Designing a minibinder against a Pelistega SCO protein

The target is an SCO family protein from Pelistega, possibly a single domain of it. Its site combines a loop carrying P67 and D68, a helix running through P71, T72 and L75, and a stretch from E107 to G117 that includes the aromatic Y112 and F116.

Target sequence: MMKRFVLWLGLFLCLNGSSYAKLHGSSIEGTSLGRAWTAINTKGQVLSAEQMRGKLSLYFFGFTQCPDVCPTTLLSLSEMLTLLDEGEREQVRVVLVSIDPERDTPEILKAYLANFGADFEGLTGSSAQIKQLATSFKVFYRKTPLKNGTYTMEHSANLFLLDKKGNAKLFYYGDVKPESLASDIKTLLND

Starting binder, 64 residues: MPDVVVIRMSPATFRRWKRLRRRQGIKGPIRVRRDPDGYPVLAVRPGADPSVLDDDYDDDLLDD

A model of the two together, with the target as the first chain:
Amino acid sequence: MMKRFVLWLGLFLCLNGSSYAKLHGSSIEGTSLGRAWTAINTKGQVLSAEQMRGKLSLYFFGFTQCPDVCPTTLLSLSEMLTLLDEGEREQVRVVLVSIDPERDTPEILKAYLANFGADFEGLTGSSAQIKQLATSFKVFYRKTPLKNGTYTMEHSANLFLLDKKGNAKLFYYGDVKPESLASDIKTLLND
Amino acid sequence: MPDVVVIRMSPATFRRWKRLRRRQGIKGPIRVRRDPDGYPVLAVRPGADPSVLDDDYDDDLLDD
């Protein structure tokens, strides 16, 4: 009697022993974030959301004249990529979307990204294209005039991770640790 | 039409950036201009070779 109960309890624990992979990012699964847009890459080519499929895509919204916060985030994303093996890195794309397309031409964006040690995708375009792209992610930004007659851009430094089918999966604040990003990416690549 | 990209970093971010660039094979001293507040500033022209950071302090690229 006790031996059968212990064996049954052990079987029950094994059946309930499936671990949940706890992800560090917040779930945005089931949303339509980032499904439809067009933009211009650093080579001046038109890209669409559909052309990003086939890889996990991590989107960051920023601009080249963003002091410290954007360079810090890009360095952390570059560090995150070093935590992946080569096969994993080939399945991941990191994308900077410029919210300042009037100043961030394809050539400017290319020169900026070349300084951060990874092969980042850069997206710019017309103001209308970038507004539509940002709206598809529910990202809002605004131009703020400066006293010297120039301007800056106000925005949140959030990250959006889409799966290989282009479905929204995870959301992060910009201070997420590289290790947390890498761990989540490895989990999603093993699904 | 700006012909230079200005990348402004805190001293801590700049140290991380230098370590990254050295791991990529950039050798020798890395010198950058500092803005009036003492923040390191990297000025880059489109099409510049990123491996030549030893000469990235260029008065023609930086306007006070």

All structures and binding effects here are computed rather than measured, and may be mistaken. Each candidate mutates the reference, the best design so far. Residues named with numbers below 64 are the binder's; the rest are the target's.

Q: Binder L20 rests against target L75 and F116. What does L to K at position 20 do?

A: Predicted affinity is lower, and the model cannot place the binder reliably. A charged side chain probably suits this greasy patch poorly.

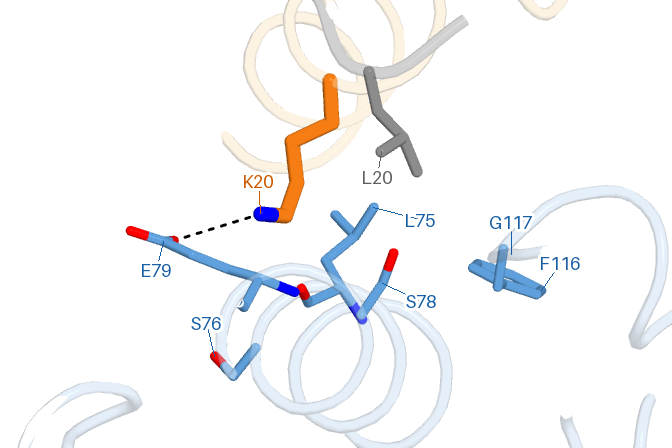
L to K at position 20 near target L75 and F116, with the old side chain gray, the new orange and target residues blue. In every panel, a dashed line is a polar contact in that particular model; the discussion ignores those that don't recur across predictions.

Q: T13 hydrogen-bonds to D68 and T72, R16 forms a salt bridge with E79, and L53 grazes N115. What about T to V at position 13, R to Q at 16 and L to F at 53?

A: The calculation strongly disfavors them, leaving the pose uncertain. Losing threonine's hydroxyl and arginine's charge could both matter, but neither is isolated.

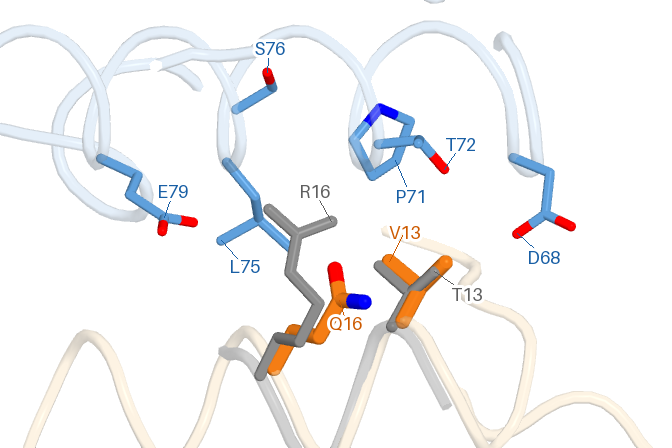
T to V at 13 and R to Q at 16, near target D68, T72 and E79.

Q: S10 hydrogen-bonds to D68 through both backbone and side chain. How does S to D at position 10 fare?

A: It is less likely to bind, by the model, and has no dependable pose. The two aspartates presumably repel.

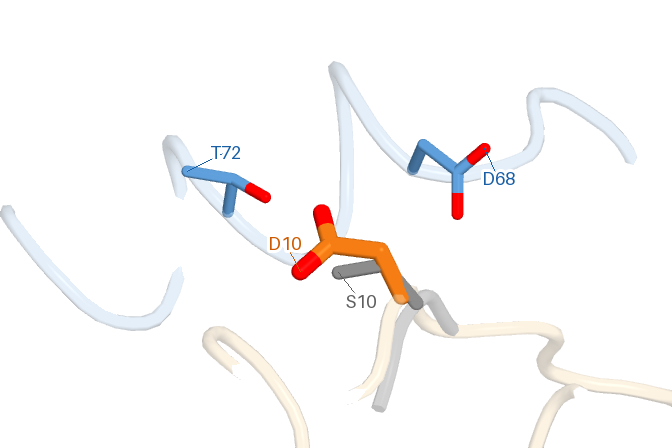
S to D at 10, beside target D68 and T72.

Q: R8 lies against P67 and pairs backbones with D68. W17 touches L75 and F116 and hydrogen-bonds to N115's backbone. What follows from R to D at position 8 with W to Y at 17?

A: Predicted affinity drops, and placement becomes uncertain. Tyrosine may not reproduce tryptophan's fit, though the aspartate could also contribute.

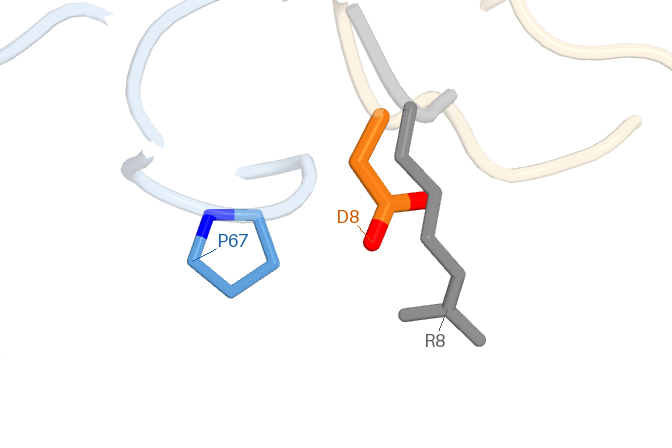
R to D at 8, beside target P67.

Q: At those same W17 and L53 contacts, what about W to F at position 17 with L to V at 53?

A: This pair is disfavored by the calculation. F17 touches L75, N115 and F116 but cannot donate the hydrogen bond, a plausible cost. V53 and R21 also lose their contacts.

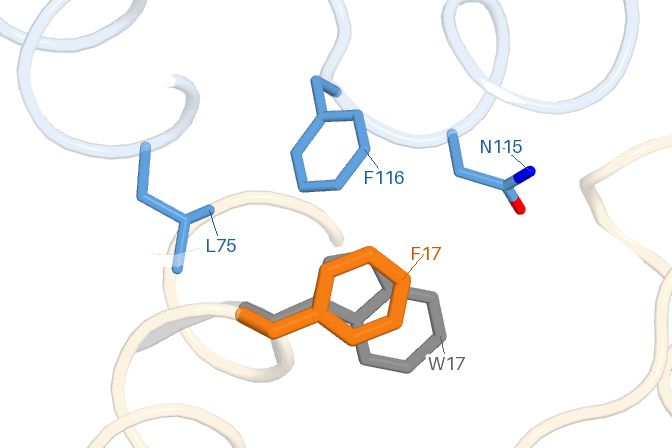
W to F at 17, near target L75, N115 and F116.

Q: D54 has no lasting contact with the target. Does D to E at position 54 matter?

A: Predicted affinity is essentially unchanged, and the reference stays. E54 keeps the charge and also sits off the interface, though R21 loses its hydrogen bond to A114's backbone.

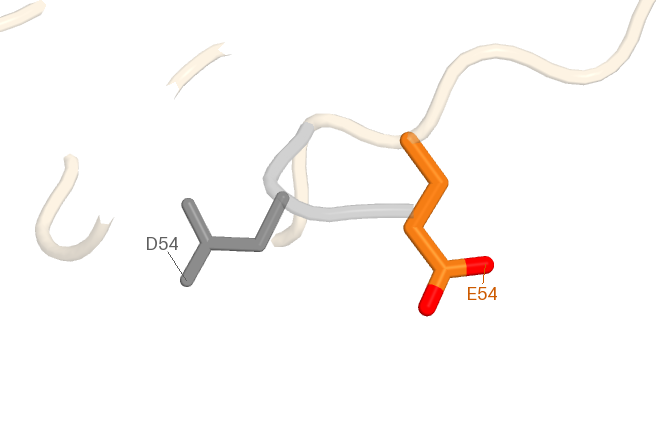
D to E at 54, with the old binder overlaid on the new pose and no target residue nearby.

Q: V5 touches I108 and Y112, I7 touches Y112, N115 and F116, and L42 brushes N115. What about V to A at position 5, I to L at 7 and L to F at 42?

A: The model rates binding less likely and finds no trustworthy pose. Shrinking or reshaping these strand residues may loosen the packing around Y112.

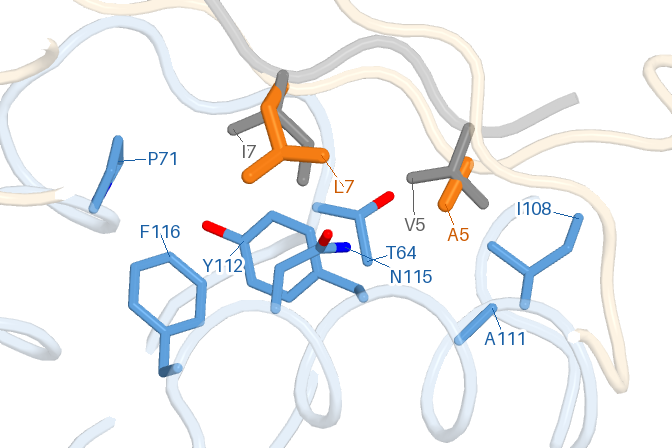
V to A at 5 and I to L at 7, near target I108, Y112 and F116.

Q: Besides its hydrogen bonds, T13 nestles against P71 and T72. How does T to R at position 13 fare?

A: Predicted affinity is much lower, with no clear pose. Arginine is probably too large for a spot suited to a small hydroxyl-bearing residue.

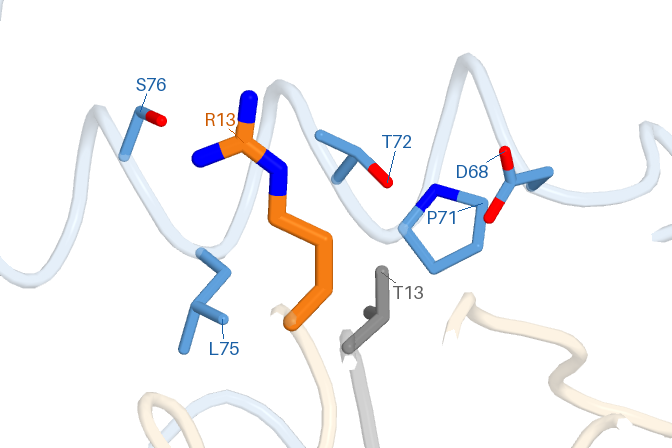
T to R at 13, near target D68, P71 and T72.

Q: R21 hydrogen-bonds to A114's backbone and touches N115, while P50 skims A114. What about R to K at position 21 with P to K at 50?

A: The calculation has no real preference, so neither is kept. Neither lysine holds a contact, but I26 gains N115 and F116, perhaps compensating, and Q24 switches its hydrogen bond from G117 to S78.

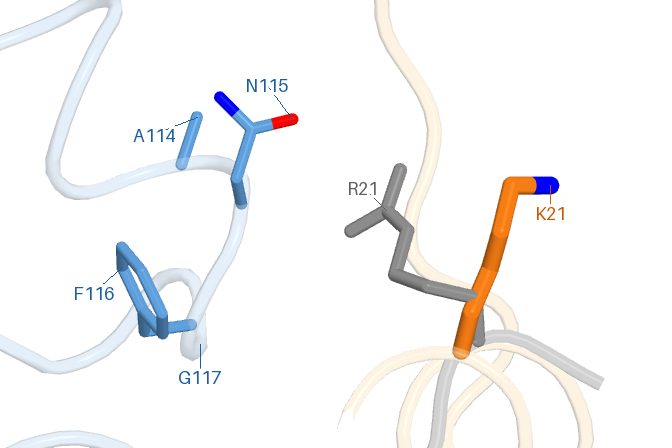
R to K at 21, near target A114 and N115.

Q: L20 covers L75 and F116, and R21 reaches A114 and N115. What about L to Q at position 20 with R to Q at 21?

A: Predicted affinity falls, and the pose is unresolved. Since R21's contacts appear dispensable, polarity at position 20 is the likelier cause.

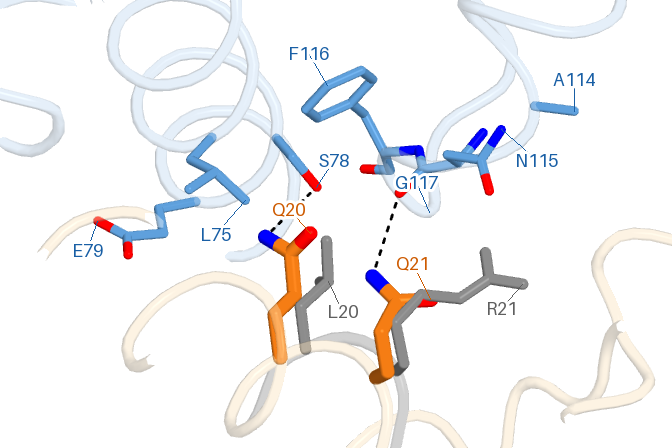
L to Q at 20 and R to Q at 21, near target L75, N115 and F116.

Q: R8 sits against P67, R23 makes no regular contact, and V44 touches N115. What about R to E at position 8, R to E at 23 and V to L at 44?

A: Binding is about as likely, by the model, and the reference stands. E8 retains P67 and the backbone bond to D68, which needs no particular side chain. E23 stays clear, and L44 shifts to A111.

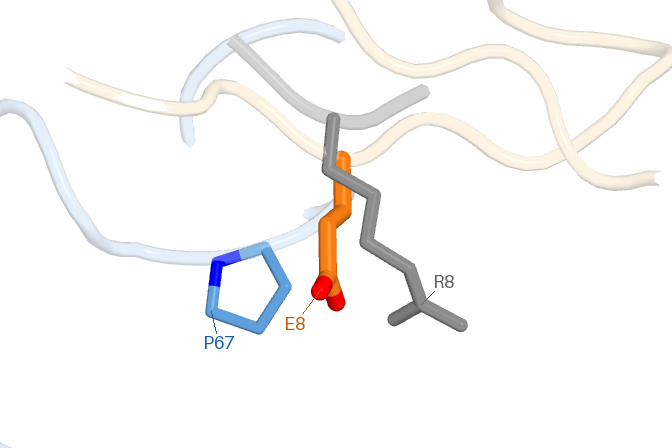
R to E at 8, beside target P67.

Q: G28, in a loop, makes no steady contact. What does G to I at position 28 do?

A: Predicted affinity is higher, and this becomes the reference. I28 lies against A114, probably adding nonpolar packing that glycine cannot supply. R21 loses its contacts, and Q24 turns from G117 to S78.

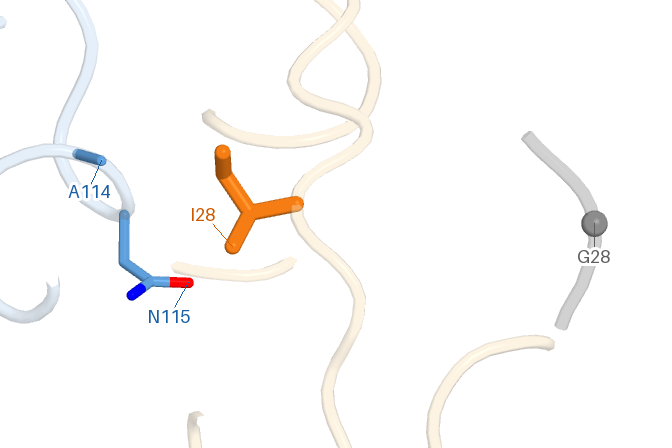
G to I at 28 near target A114 and N115, with the old binder overlaid on the new pose.

Q: R16 bonds to S76 and E79, L20 contacts L75, S78 and F116, and R21 now just brushes N115. What about R to L at position 16, L to K at 20 and R to A at 21?

A: The trio is heavily disfavored by the calculation and has no reliable pose. K20 was already unfavorable alone, and losing R16's bonds may add to that.

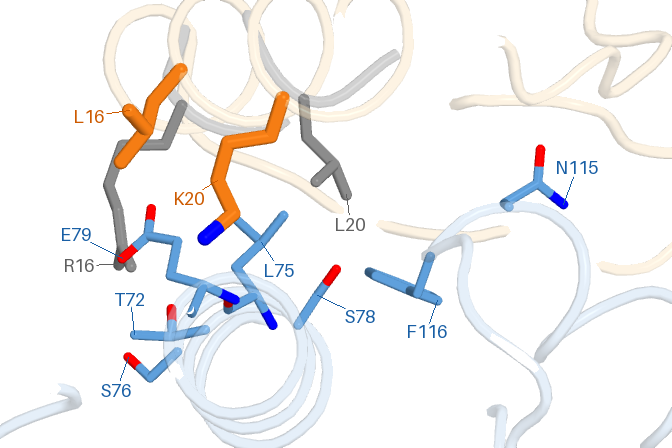
R to L at 16 and L to K at 20 near target L75, E79 and F116, overlaid on the earlier design's pose.

Q: W17 still meets L75, N115 and F116, and I26 touches G117. What about W to F at position 17 with I to R at 26?

A: Binding is far less likely, by the model. F17 lacks both the hydrogen bond and the F116 contact, and R26 holds no contact. Either mutation could be responsible.

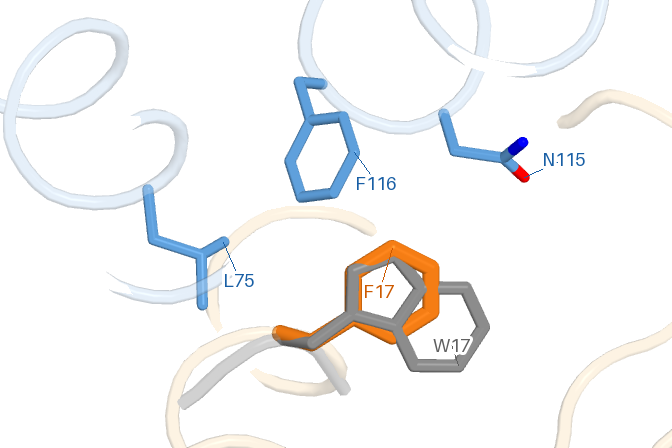
W to F at 17, beside target L75, N115 and F116.

Q: R8 adjoins P67 and D68, while P40 is off the interface. What about R to E at position 8 with P to R at 40?

A: Predicted affinity is much higher, and both enter the reference. E8 keeps the same contacts and R40 makes none, while M1, P2 and V5 gain E107, I108 and A111 respectively. Replacing a proline may steady its strand, but the contacts do not settle which mutation helps.

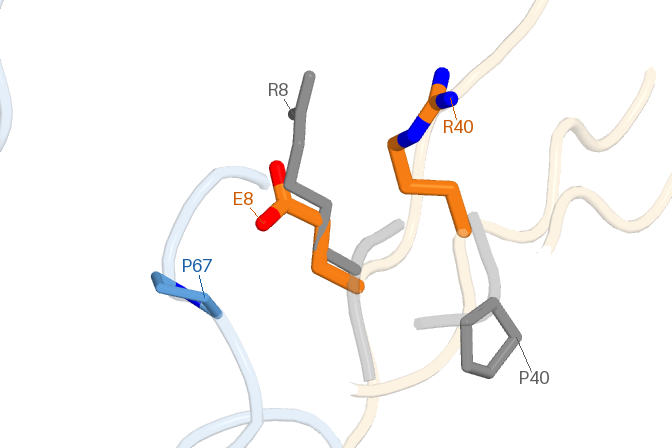
R to E at 8 and P to R at 40, with target P67.

Q: R16 bonds to S76 and E79, Q24 hydrogen-bonds to S78, and V44 now has no stable contact. What about R to K at position 16, Q to R at 24 and V to L at 44?

A: The calculation favors this candidate, and all three are kept. R24 lies against G117 and hydrogen-bonds to its backbone, which may help. K16 only grazes L75, L44 stays clear, and R45 loses a salt bridge to E107, so the contacts explain the gain only partly.

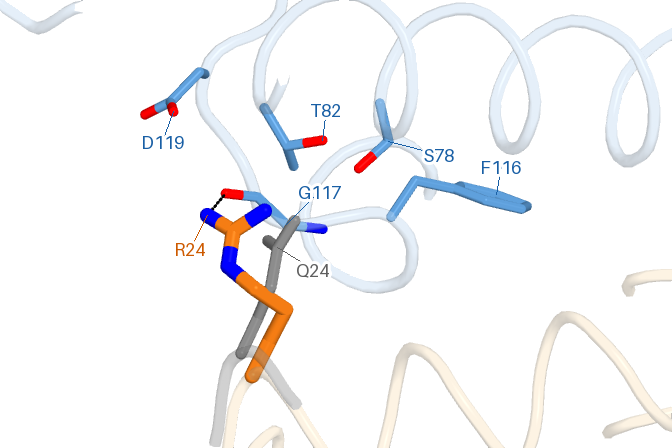
Q to R at 24, near target S78, F116 and G117.

That candidate is the overall best, with a confidently modelled interface and much higher predicted affinity than the start. It carries E8, K16, R24, I28, R40 and L44.

Final binder: MPDVVVIEMSPATFRKWKRLRRRRGIKIPIRVRRDPDGYRVLALRPGADPSVLDDDYDDDLLDD

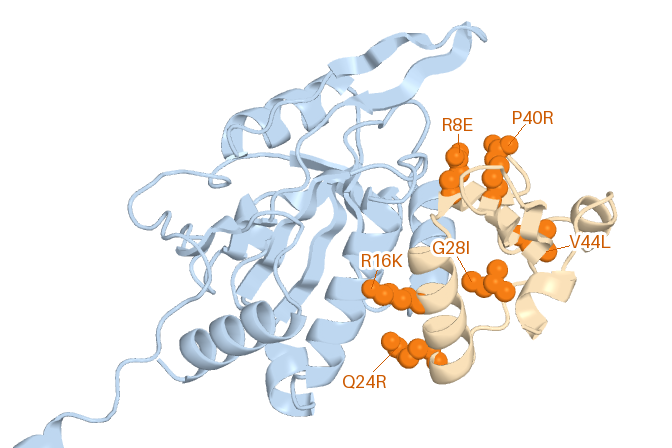
The final complex, with the target pale blue, the binder pale orange and mutated side chains as orange spheres.

The predictions favor a hydrophobic center: leucine at binder position 20 and tryptophan at 17 over target L75 and F116, with the tryptophan bonding to N115's backbone. Beside it, they favor keeping V5 and I7 against Y112 and adding isoleucine at 28 against A114. Target D68 is best served by small hydroxyl residues at 10 and 13 and a backbone bond from position 8. Glutamate at 8 with arginine at 40, and arginine at 24, are favored only as parts of combinations, while R21's contacts and R16's salt bridge appear dispensable. The calculations argue against charge or polarity at 20, an acid at 10, bulk at 13 and, though never tested alone, smaller aromatics at 17.